# Shaping a nanobody against a YwqK family antitoxin

The target is a bacterial toxin-antitoxin system YwqK family antitoxin: MGAEEFGGDGVHVERHRDGSVRARGPVLDGKPEGYWEWFRLDGTKLRSGHFTDGEPVGEWATYDRQGRLYKTTQR

The starting nanobody, numbered sequentially rather than by an antibody scheme: EVQLVESGGGLVQPGGSLRLSCAASRFDDFIYAMYWVRQAPGKGLEWVSEIMILFGIKKYPDSVKGRFTISRDNAKNTLYLQMNSLRPEDTAVYYCAANDIIYKRVGGGSFQYRGQGTLVTVSS

Modelled complex:
């Protein structure tokens, strides 16, 4: 699936085939920028972190299926 | 787990075209970017294209720019490489590769997932 733009606040939302949110976050100049969240098919948060100029940067969090912080990874 | 299977390689004459396919057994939610890389006989890995999954941003080195096109069919979980104006120096095993958003590459040949490769031979 290509990128989907849903209006209002400049936040891009990409969805799984069943329509649930796969990823969301700000976009600048056609690239991901700022704080982004990623979700599993079951709706639980999988990862979150920041992009700058289209690249993941800084600390990225990974969550287990119970919503608990599982680990962090420095990018 | 992501598994990548390349196909479409073969023998082609100089100036010809070939399209490679990469089937993912599953398109994981956390894959950030996909790539085509190649290894010519006796040589190291050479990156030849990249696509960022979210926005379809594509990148190519000068050696193939204008001749190769990466694309993706999300409905089929398939990555493609269209290769035009092929030259003998394009002869190589071509690999499909993919990285998680949290995967930190170390050097140019480091990829989280890579397939087994498909051989492209460009010769008269």
């Amino acid at each position: 699936m290509g990128a989907e733009e849903f209006g209002g606040d400049g936040v891009h939302v990409e969805r799984h085939r069943d329509g649930s949110v796969r990823a969301r976050g700000p976009v600048l100049d056609g690239k991901p920028e700022g704080y982004w969240e990623w979700f599993r098919l079951d709706g639980t948060k999988l990862r979150s972190g920041h992009f700058t100029d289209g690249e993941p940067v800084g600390e990225w969090a990974t969550y287990d299926r119970q919503g608990r912080l599982y680990k962090t990874t420095q990018r | 787990e992501v598994q990548l299977v390349e196909s479409g390689g073969g023998l082609v004459q100089p100036g010809g075209s070939l399209r490679l396919s990469c089937a993912a057994s599953r398109f994981d939610d956390f894959i950030y970017a996909m790539y085509w890389v190649r290894q010519a006989p006796g040589k190291g890995l050479e990156w030849v294209s990249e696509i960022m999954i979210l926005f379809g941003i594509k990148k190519y080195p000068d050696s193939v720019k204008g001749r190769f096109t990466i694309s993706r069919d999300n409905a089929k979980n398939t990555l493609y490489l269209q290769m035009n104006s092929l030259r003998p120096e394009d002869t190589a095993v071509y690999y499909c590769a993919a990285n998680d958003i949290i995967y930190k590459r170390v050097g140019g040949g480091s990829f989280q997932y890579r397939g087994q490769g498909t051989l492209v031979t460009v010769s008269s």

All structures and outcomes here are computed predictions, not measurements.

## 1. Positions 27, 32, 55 and 103

Do glutamine in place of the nanobody's Phe27, lysine in place of Tyr32, asparagine in place of Phe55 and threonine in place of Tyr103 favour binding?

They are predicted to disfavour it, so the starting design remains the template, the best design so far. Gone are the rings that rest against the target's Arg22, Phe51 and Trp36, though no reliable structure shows what happens instead.

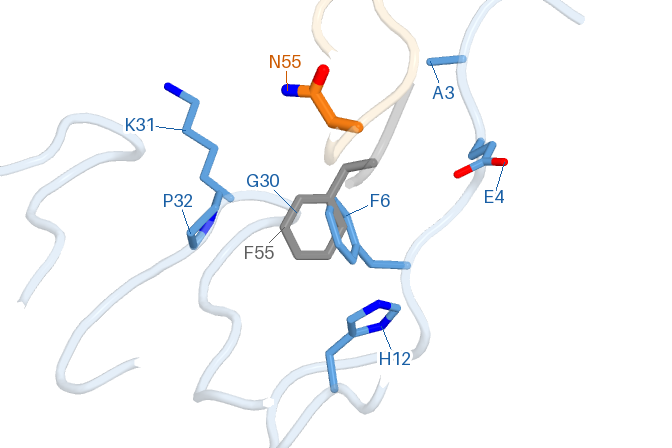
Asparagine (orange) in place of Phe55 (gray), with target residues including His12, Lys31 and Pro32 (blue). Dashes in these pictures mark polar contacts in a single prediction; the discussion ignores those that don't recur across predictions.

## 2. Positions 28, 30, 100 and 103

Does binding drop with tryptophan in place of Asp28, serine in place of Asp100, and aspartate in place of both Phe30 and Tyr103?

No, predicted binding holds steady, and the template stays. Asp100's salt bridge to the target's Arg47 disappears, but the new Asp30 forms one, which may compensate.

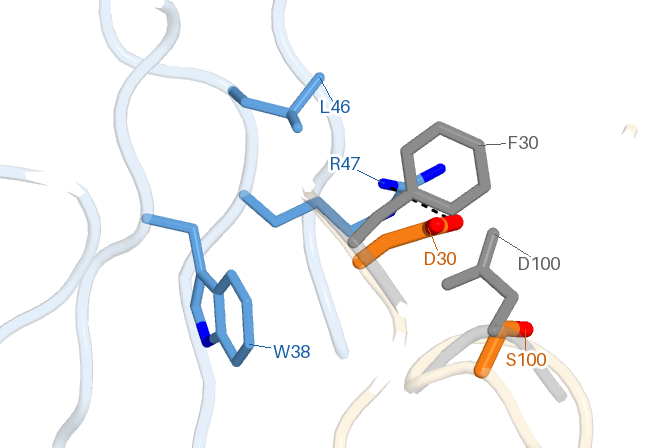
Aspartate in place of Phe30 and serine in place of Asp100, beside target Trp38, Leu46 and Arg47.

## 3. Position 54

With isoleucine in place of Leu54, does the nanobody attach better?

No, it is expected to attach about as before, and leucine stays. Either side chain lets CDR2 lie against the target's Trp36 and Trp38, and losing touch with target Glu14 seems to cost little.

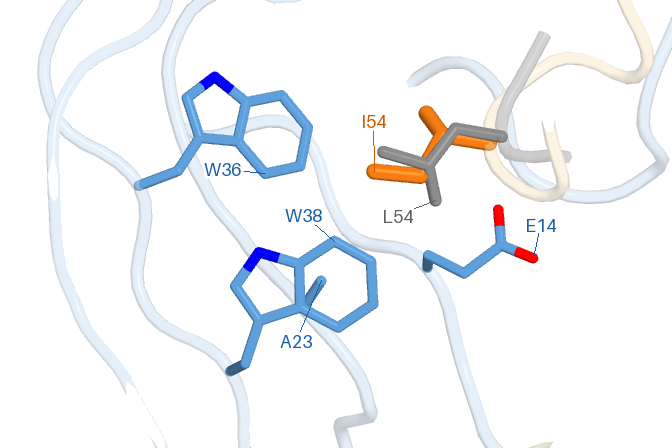
Isoleucine in place of Leu54, near target Glu14, Trp36 and Trp38.

## 4. Position 29

How does glutamine in place of Asp29 stack up against the template?

Roughly level in the prediction, so it is not kept. This CDR1 residue trades a hydrogen bond to the target's His16 for a backbone hydrogen bond with its Arg22.

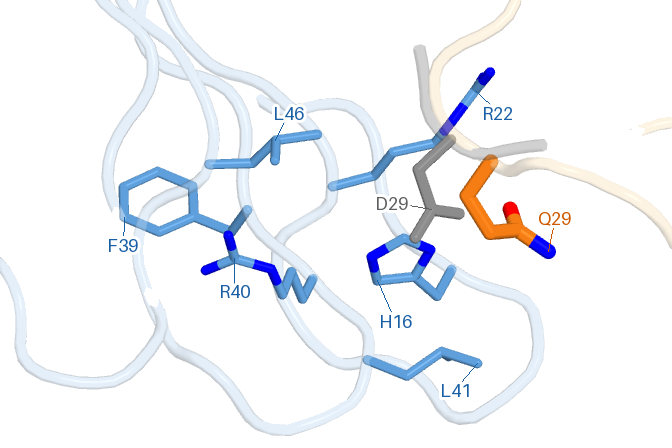
Glutamine in place of Asp29, near target His16 and Arg22.

## 5. Positions 30, 31, 33 and 55

How do methionine in place of Phe30, lysine in place of Ala33, and leucine in place of both Ile31 and Phe55 affect the binder?

This mutant is predicted to far outperform the template, and replaces it. Lys33 forms a salt bridge with the target's Glu55, which alanine cannot do. Met30 adds target Trp38 to its contacts, while Leu31 has no stable partner. Leu55 keeps the target's His12, Val27, Lys31 and Pro32, exchanging Trp36 for a backbone hydrogen bond with Glu14. Charge pairing and a closer fit may both help, but no single substitution can take the credit.

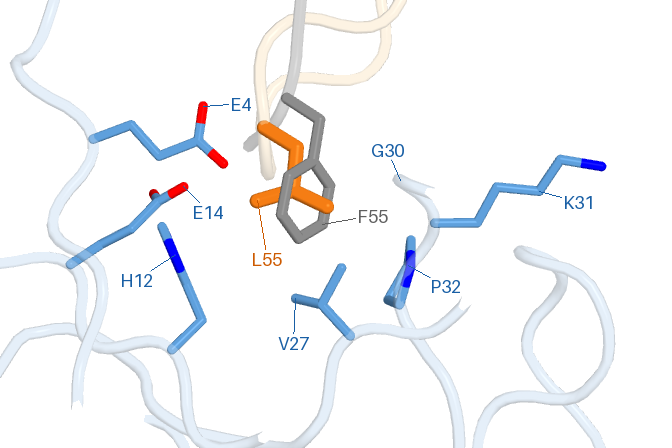
Leucine in place of Phe55, among target His12, Glu14, Val27, Lys31 and Pro32.

## 6. Position 102

Where does leucine in place of Ile102 rank against the template?

Above it in predicted binding, making this the new template. The CDR3 side chain keeps the target's Arg47, Trp60 and Thr73 and adds Pro56, perhaps because leucine branches farther from the backbone. Meanwhile Met30 moves from the target's Leu46 and Arg47 to its Glu14 and Arg22, gaining a backbone hydrogen bond with its Trp38.

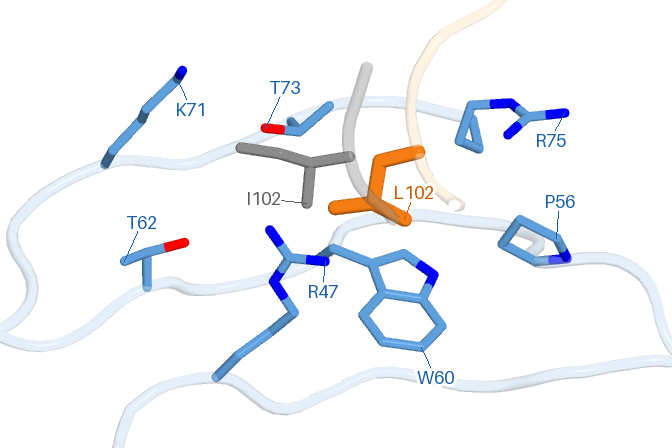
Leucine in place of Ile102, among target Arg47, Pro56, Trp60 and Thr73.

## 7. Positions 28, 29, 55 and 101

Is binding favoured by glutamate in place of Asp29 plus tyrosine in place of Asp28, Leu55 and Ile101?

It is strongly disfavoured in the prediction, and the mutant is dropped. In the template, both aspartates pair with the target's Arg22, and Ile101 sits against its Trp38 and Phe51. Bulky rings may crowd the interface, but the modelled complex is too uncertain to tell.

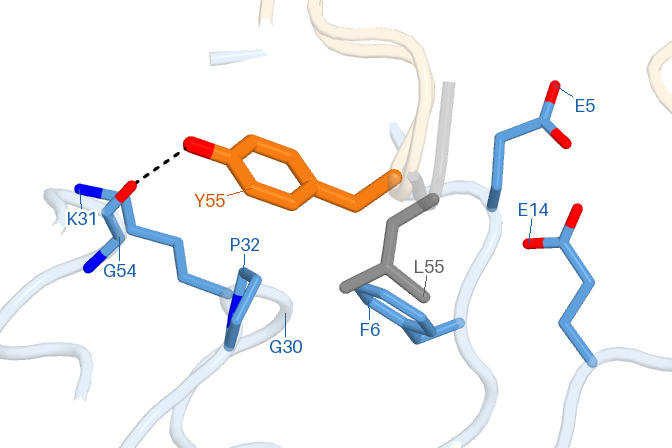
Tyrosine in place of Leu55, with target Glu14, Lys31 and Pro32.

## 8. Position 54

Does binding drop with isoleucine in place of Leu54 on the current template?

Yes, predicted binding drops sharply, so leucine stays. Leu54 now also reaches the target's Pro32 and Phe51, which isoleucine misses, and Met30 loses its contacts too. The same substitution is neutral in mutant 3, suggesting that shape matters here once the surrounding interface has changed.

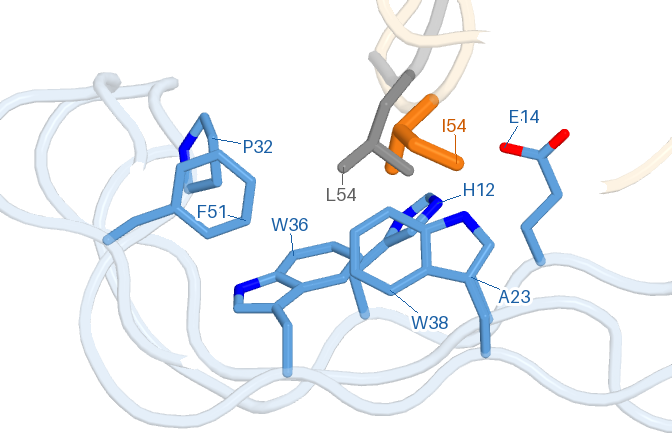
Isoleucine in place of Leu54, with target Pro32, Trp36, Trp38 and Phe51.

## 9. Position 53

Does the nanobody attach better with proline in place of Ile53?

No, it is expected to attach less well, and Ile53 stays. Neither residue holds the target directly, yet Lys33 loses its salt bridge to target Glu55 and Met52 leaves target Pro32. Proline's constrained backbone may distort CDR2.

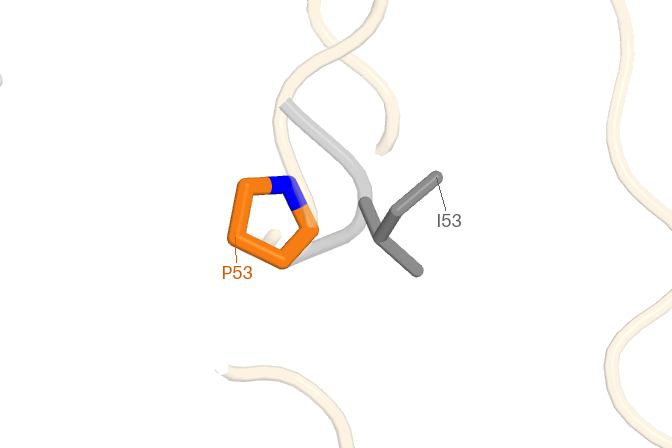
Proline in place of Ile53, with no target residue close enough to draw.

## 10. Positions 30, 54, 55 and 57

What comes of leucine in place of Met30, phenylalanine in place of Leu54, asparagine in place of Leu55 and threonine in place of Ile57?

The mutant is predicted to fall far short, leaving the template unchanged. Phe54 preserves leucine's contacts, but polar Asn55 keeps only target Pro32, Leu30 keeps only target Arg22, and Thr57 lets go of target Lys31. Thinner nonpolar packing is a plausible cause.

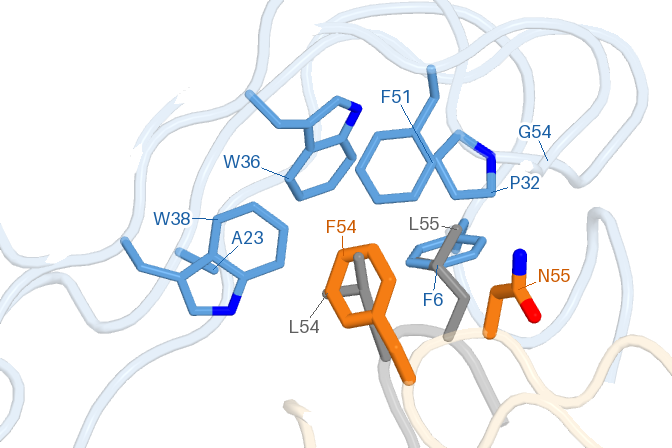
Phenylalanine in place of Leu54 and asparagine in place of Leu55, near target Pro32, Trp36, Trp38 and Phe51.

## 11. Positions 30, 55, 57 and 108

How does the binder fare with aspartate in place of Met30, glycine in place of Leu55, threonine in place of Ile57 and proline in place of Gly108?

It is expected to underperform badly and is set aside. Glycine has no side chain to cover the patch around the target's Val27. The nanobody shifts, parting Asp29 from target Arg22 and Leu54 from target Trp38. Position 108 has no lasting contact either way.

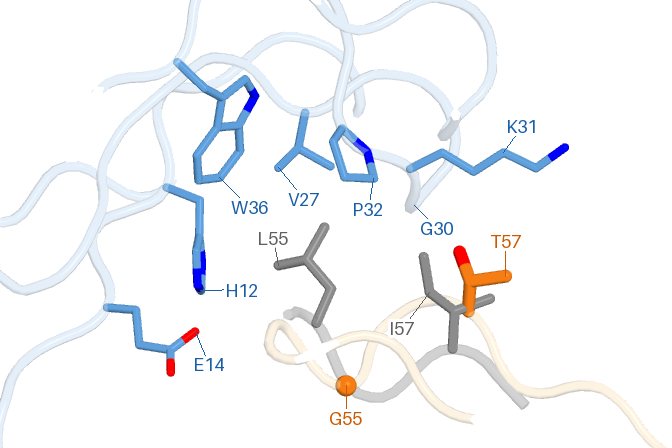
Glycine in place of Leu55 and threonine in place of Ile57, with target His12, Val27, Lys31 and Pro32.

## 12. Position 55

How should tyrosine in place of Leu55 be ranked on its own?

Far below the template in predicted binding, so leucine stays. Tyrosine retains the target's His12 and Val27 but loses its Lys31 and Pro32, and the nanobody's Arg72 ends up near the like-charged target Arg22. The original phenylalanine covers this whole patch, so the hydroxyl or the changed surroundings may matter more than the ring.

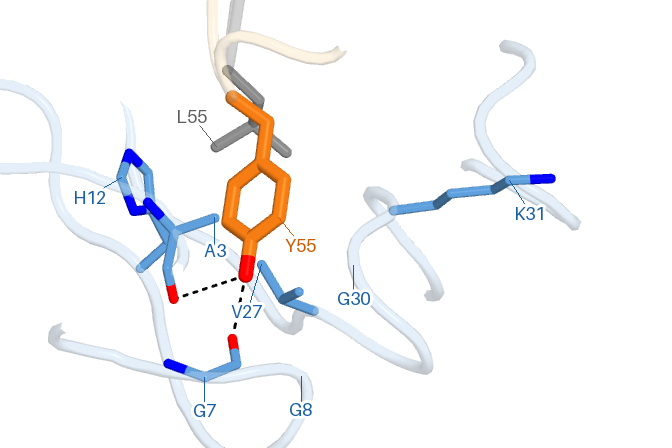
Tyrosine in place of Leu55, near target His12, Val27 and Lys31.

## 13. Positions 29, 31, 54 and 102

Do glycine in place of Asp29 and valine in place of Leu31, Leu54 and Leu102 favour binding?

They disfavour it in the prediction and are not kept. The nanobody shifts, and Asp29's salt bridge is gone. Valine seems too short: Val31 loses the target's Leu46 and Arg47, Val54 its Pro32 and Phe51, and Val102 its Pro56 and Trp60.

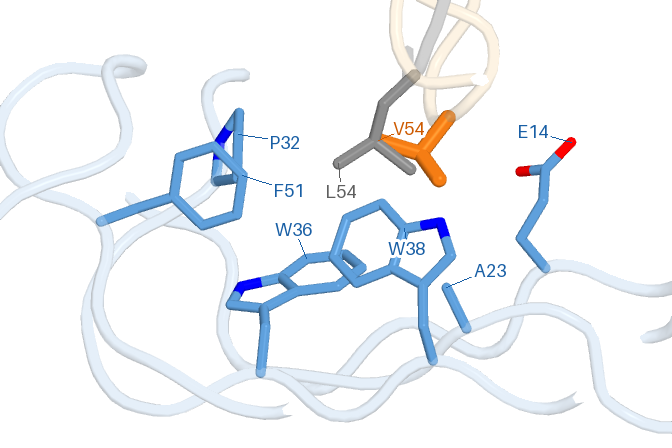
Valine in place of Leu54, with target Pro32, Trp36, Trp38 and Phe51.

## 14. Position 30

Does binding drop with tyrosine in place of Met30?

Yes, computed binding drops steeply, and methionine stays. Tyrosine abandons the target's Glu14 and Arg22 for its Leu46 and Arg47. It may displace neighbouring Leu31, which loses target Trp38 and Arg47.

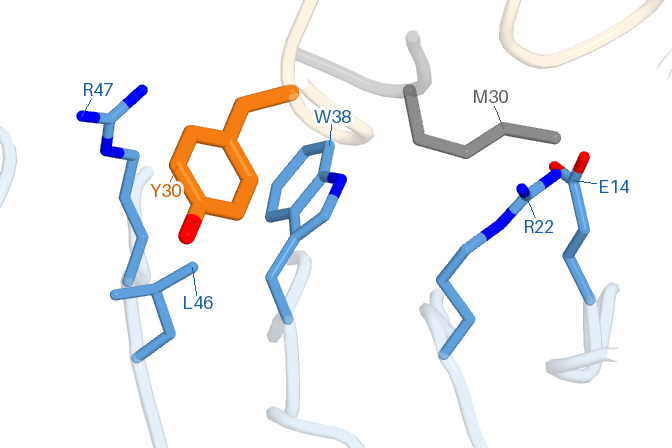
Tyrosine in place of Met30, with target Glu14, Arg22, Trp38, Leu46 and Arg47.

## 15. Position 56

With serine in place of Gly56, does the nanobody attach better?

No, modelled attachment is about as before, and glycine stays. Neither residue engages the target steadily, and CDR2 apparently has room for a small side chain.

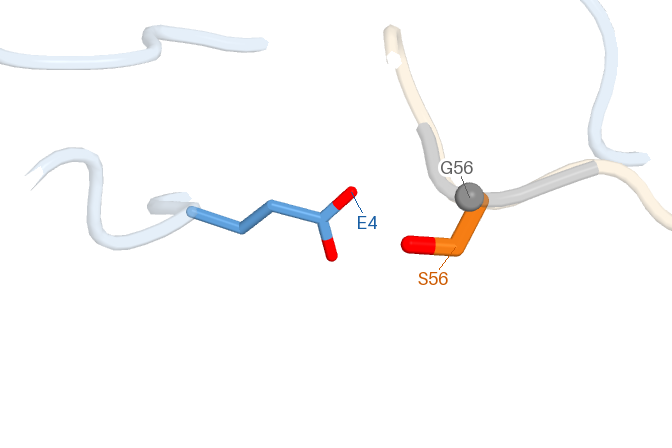
Serine in place of Gly56, near target Glu4.

## 16. Position 57

How does threonine in place of Ile57, alone, stack up against the template?

Far behind in predicted binding, so isoleucine stays. Ile57 leans on the target's Lys31, probably along its hydrocarbon stem, while the smaller, polar threonine merely grazes target Gly30. Over in CDR1, Met30 also slips off its partners.

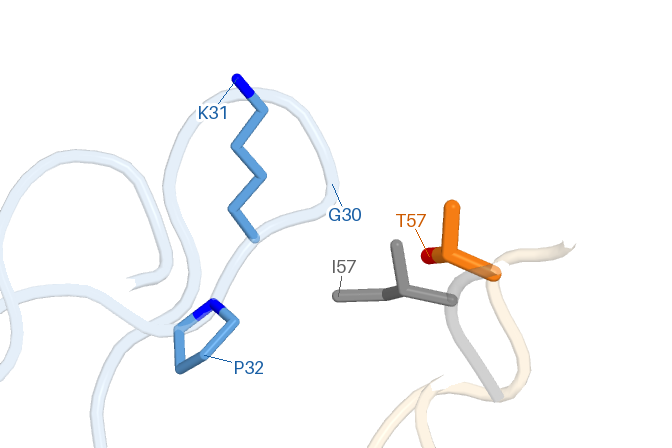
Threonine in place of Ile57, beside target Gly30, Lys31 and Pro32.

## 17. Positions 29, 30, 100 and 103

What is the effect of glutamine in place of both Asp29 and Asp100, tyrosine in place of Met30 and aspartate in place of Tyr103?

The mutant is predicted to underperform, and the template stands. Gln29 loses the salt bridge to target Arg22, and Gln100 offers target Arg47 only a hydrogen bond. Position 103 remains peripheral. Here Tyr30 keeps methionine's contacts, which may explain a milder setback than in mutant 14.

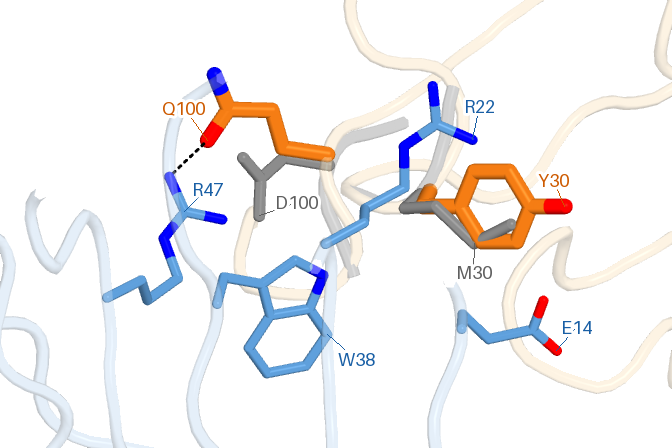
Tyrosine in place of Met30 and glutamine in place of Asp100, with target Glu14, Arg22, Trp38 and Arg47.

## 18. Positions 29, 55, 59 and 101

Where does a mutant rank with glutamate in place of Asp29, isoleucine in place of Leu55, glycine in place of Lys59 and methionine in place of Ile101?

Far below the template in predicted binding, so it is discarded. Lys59 only brushes the target's Glu55, while the other three are established contacts whose replacements keep their chemistry but alter their shape. Without a dependable structure, the cause stays open.

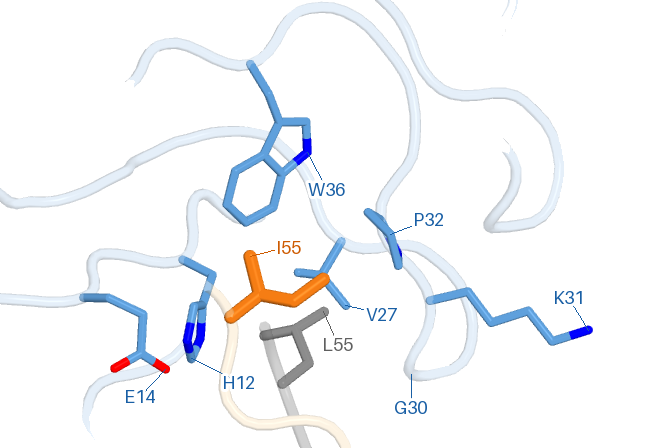
Isoleucine in place of Leu55, with target His12, Val27, Lys31 and Pro32.

## What this target wants

The best design is mutant 6, which carries Met30, Leu31, Lys33, Leu55 and Leu102: EVQLVESGGGLVQPGGSLRLSCAASRFDDMLYKMYWVRQAPGKGLEWVSEIMILLGIKKYPDSVKGRFTISRDNAKNTLYLQMNSLRPEDTAVYYCAANDILYKRVGGGSFQYRGQGTLVTVSS

It is predicted to bind far better than the starting nanobody, with moderate confidence in the modelled interface.

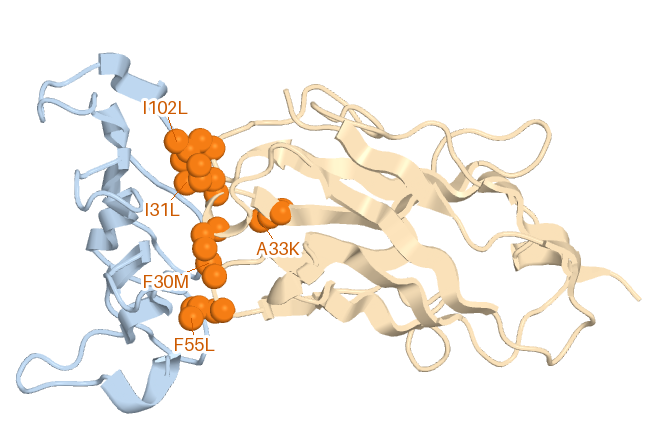
The final complex, with the target pale blue, the nanobody pale orange and the side chains that differ from the start as orange spheres.

The predictions favour closely fitted aliphatic side chains. In CDR2, Leu54 covers the target's Pro32, Trp36, Trp38 and Phe51, while Leu55 and Ile57 meet the patch around its Lys31. In CDR3, Ile101 rests on target Trp38 and Phe51, and Leu102 reaches target Pro56 and Trp60. In CDR1, flexible Met30 lies along target Glu14 and Arg22, with Leu31 against target Trp38 and Leu46.

Complementary charges complete the favoured interface: Asp28 and Asp29 for target Arg22, Lys33 for target Glu55, and Asp100 for target Arg47.

The predictions argue against proline at 53, isoleucine at 54, threonine at 57 and tyrosine at 30 or 55 in this design. Less certainly, since those substitutions come in groups, they also discourage shortening the leucines or neutralizing the aspartates.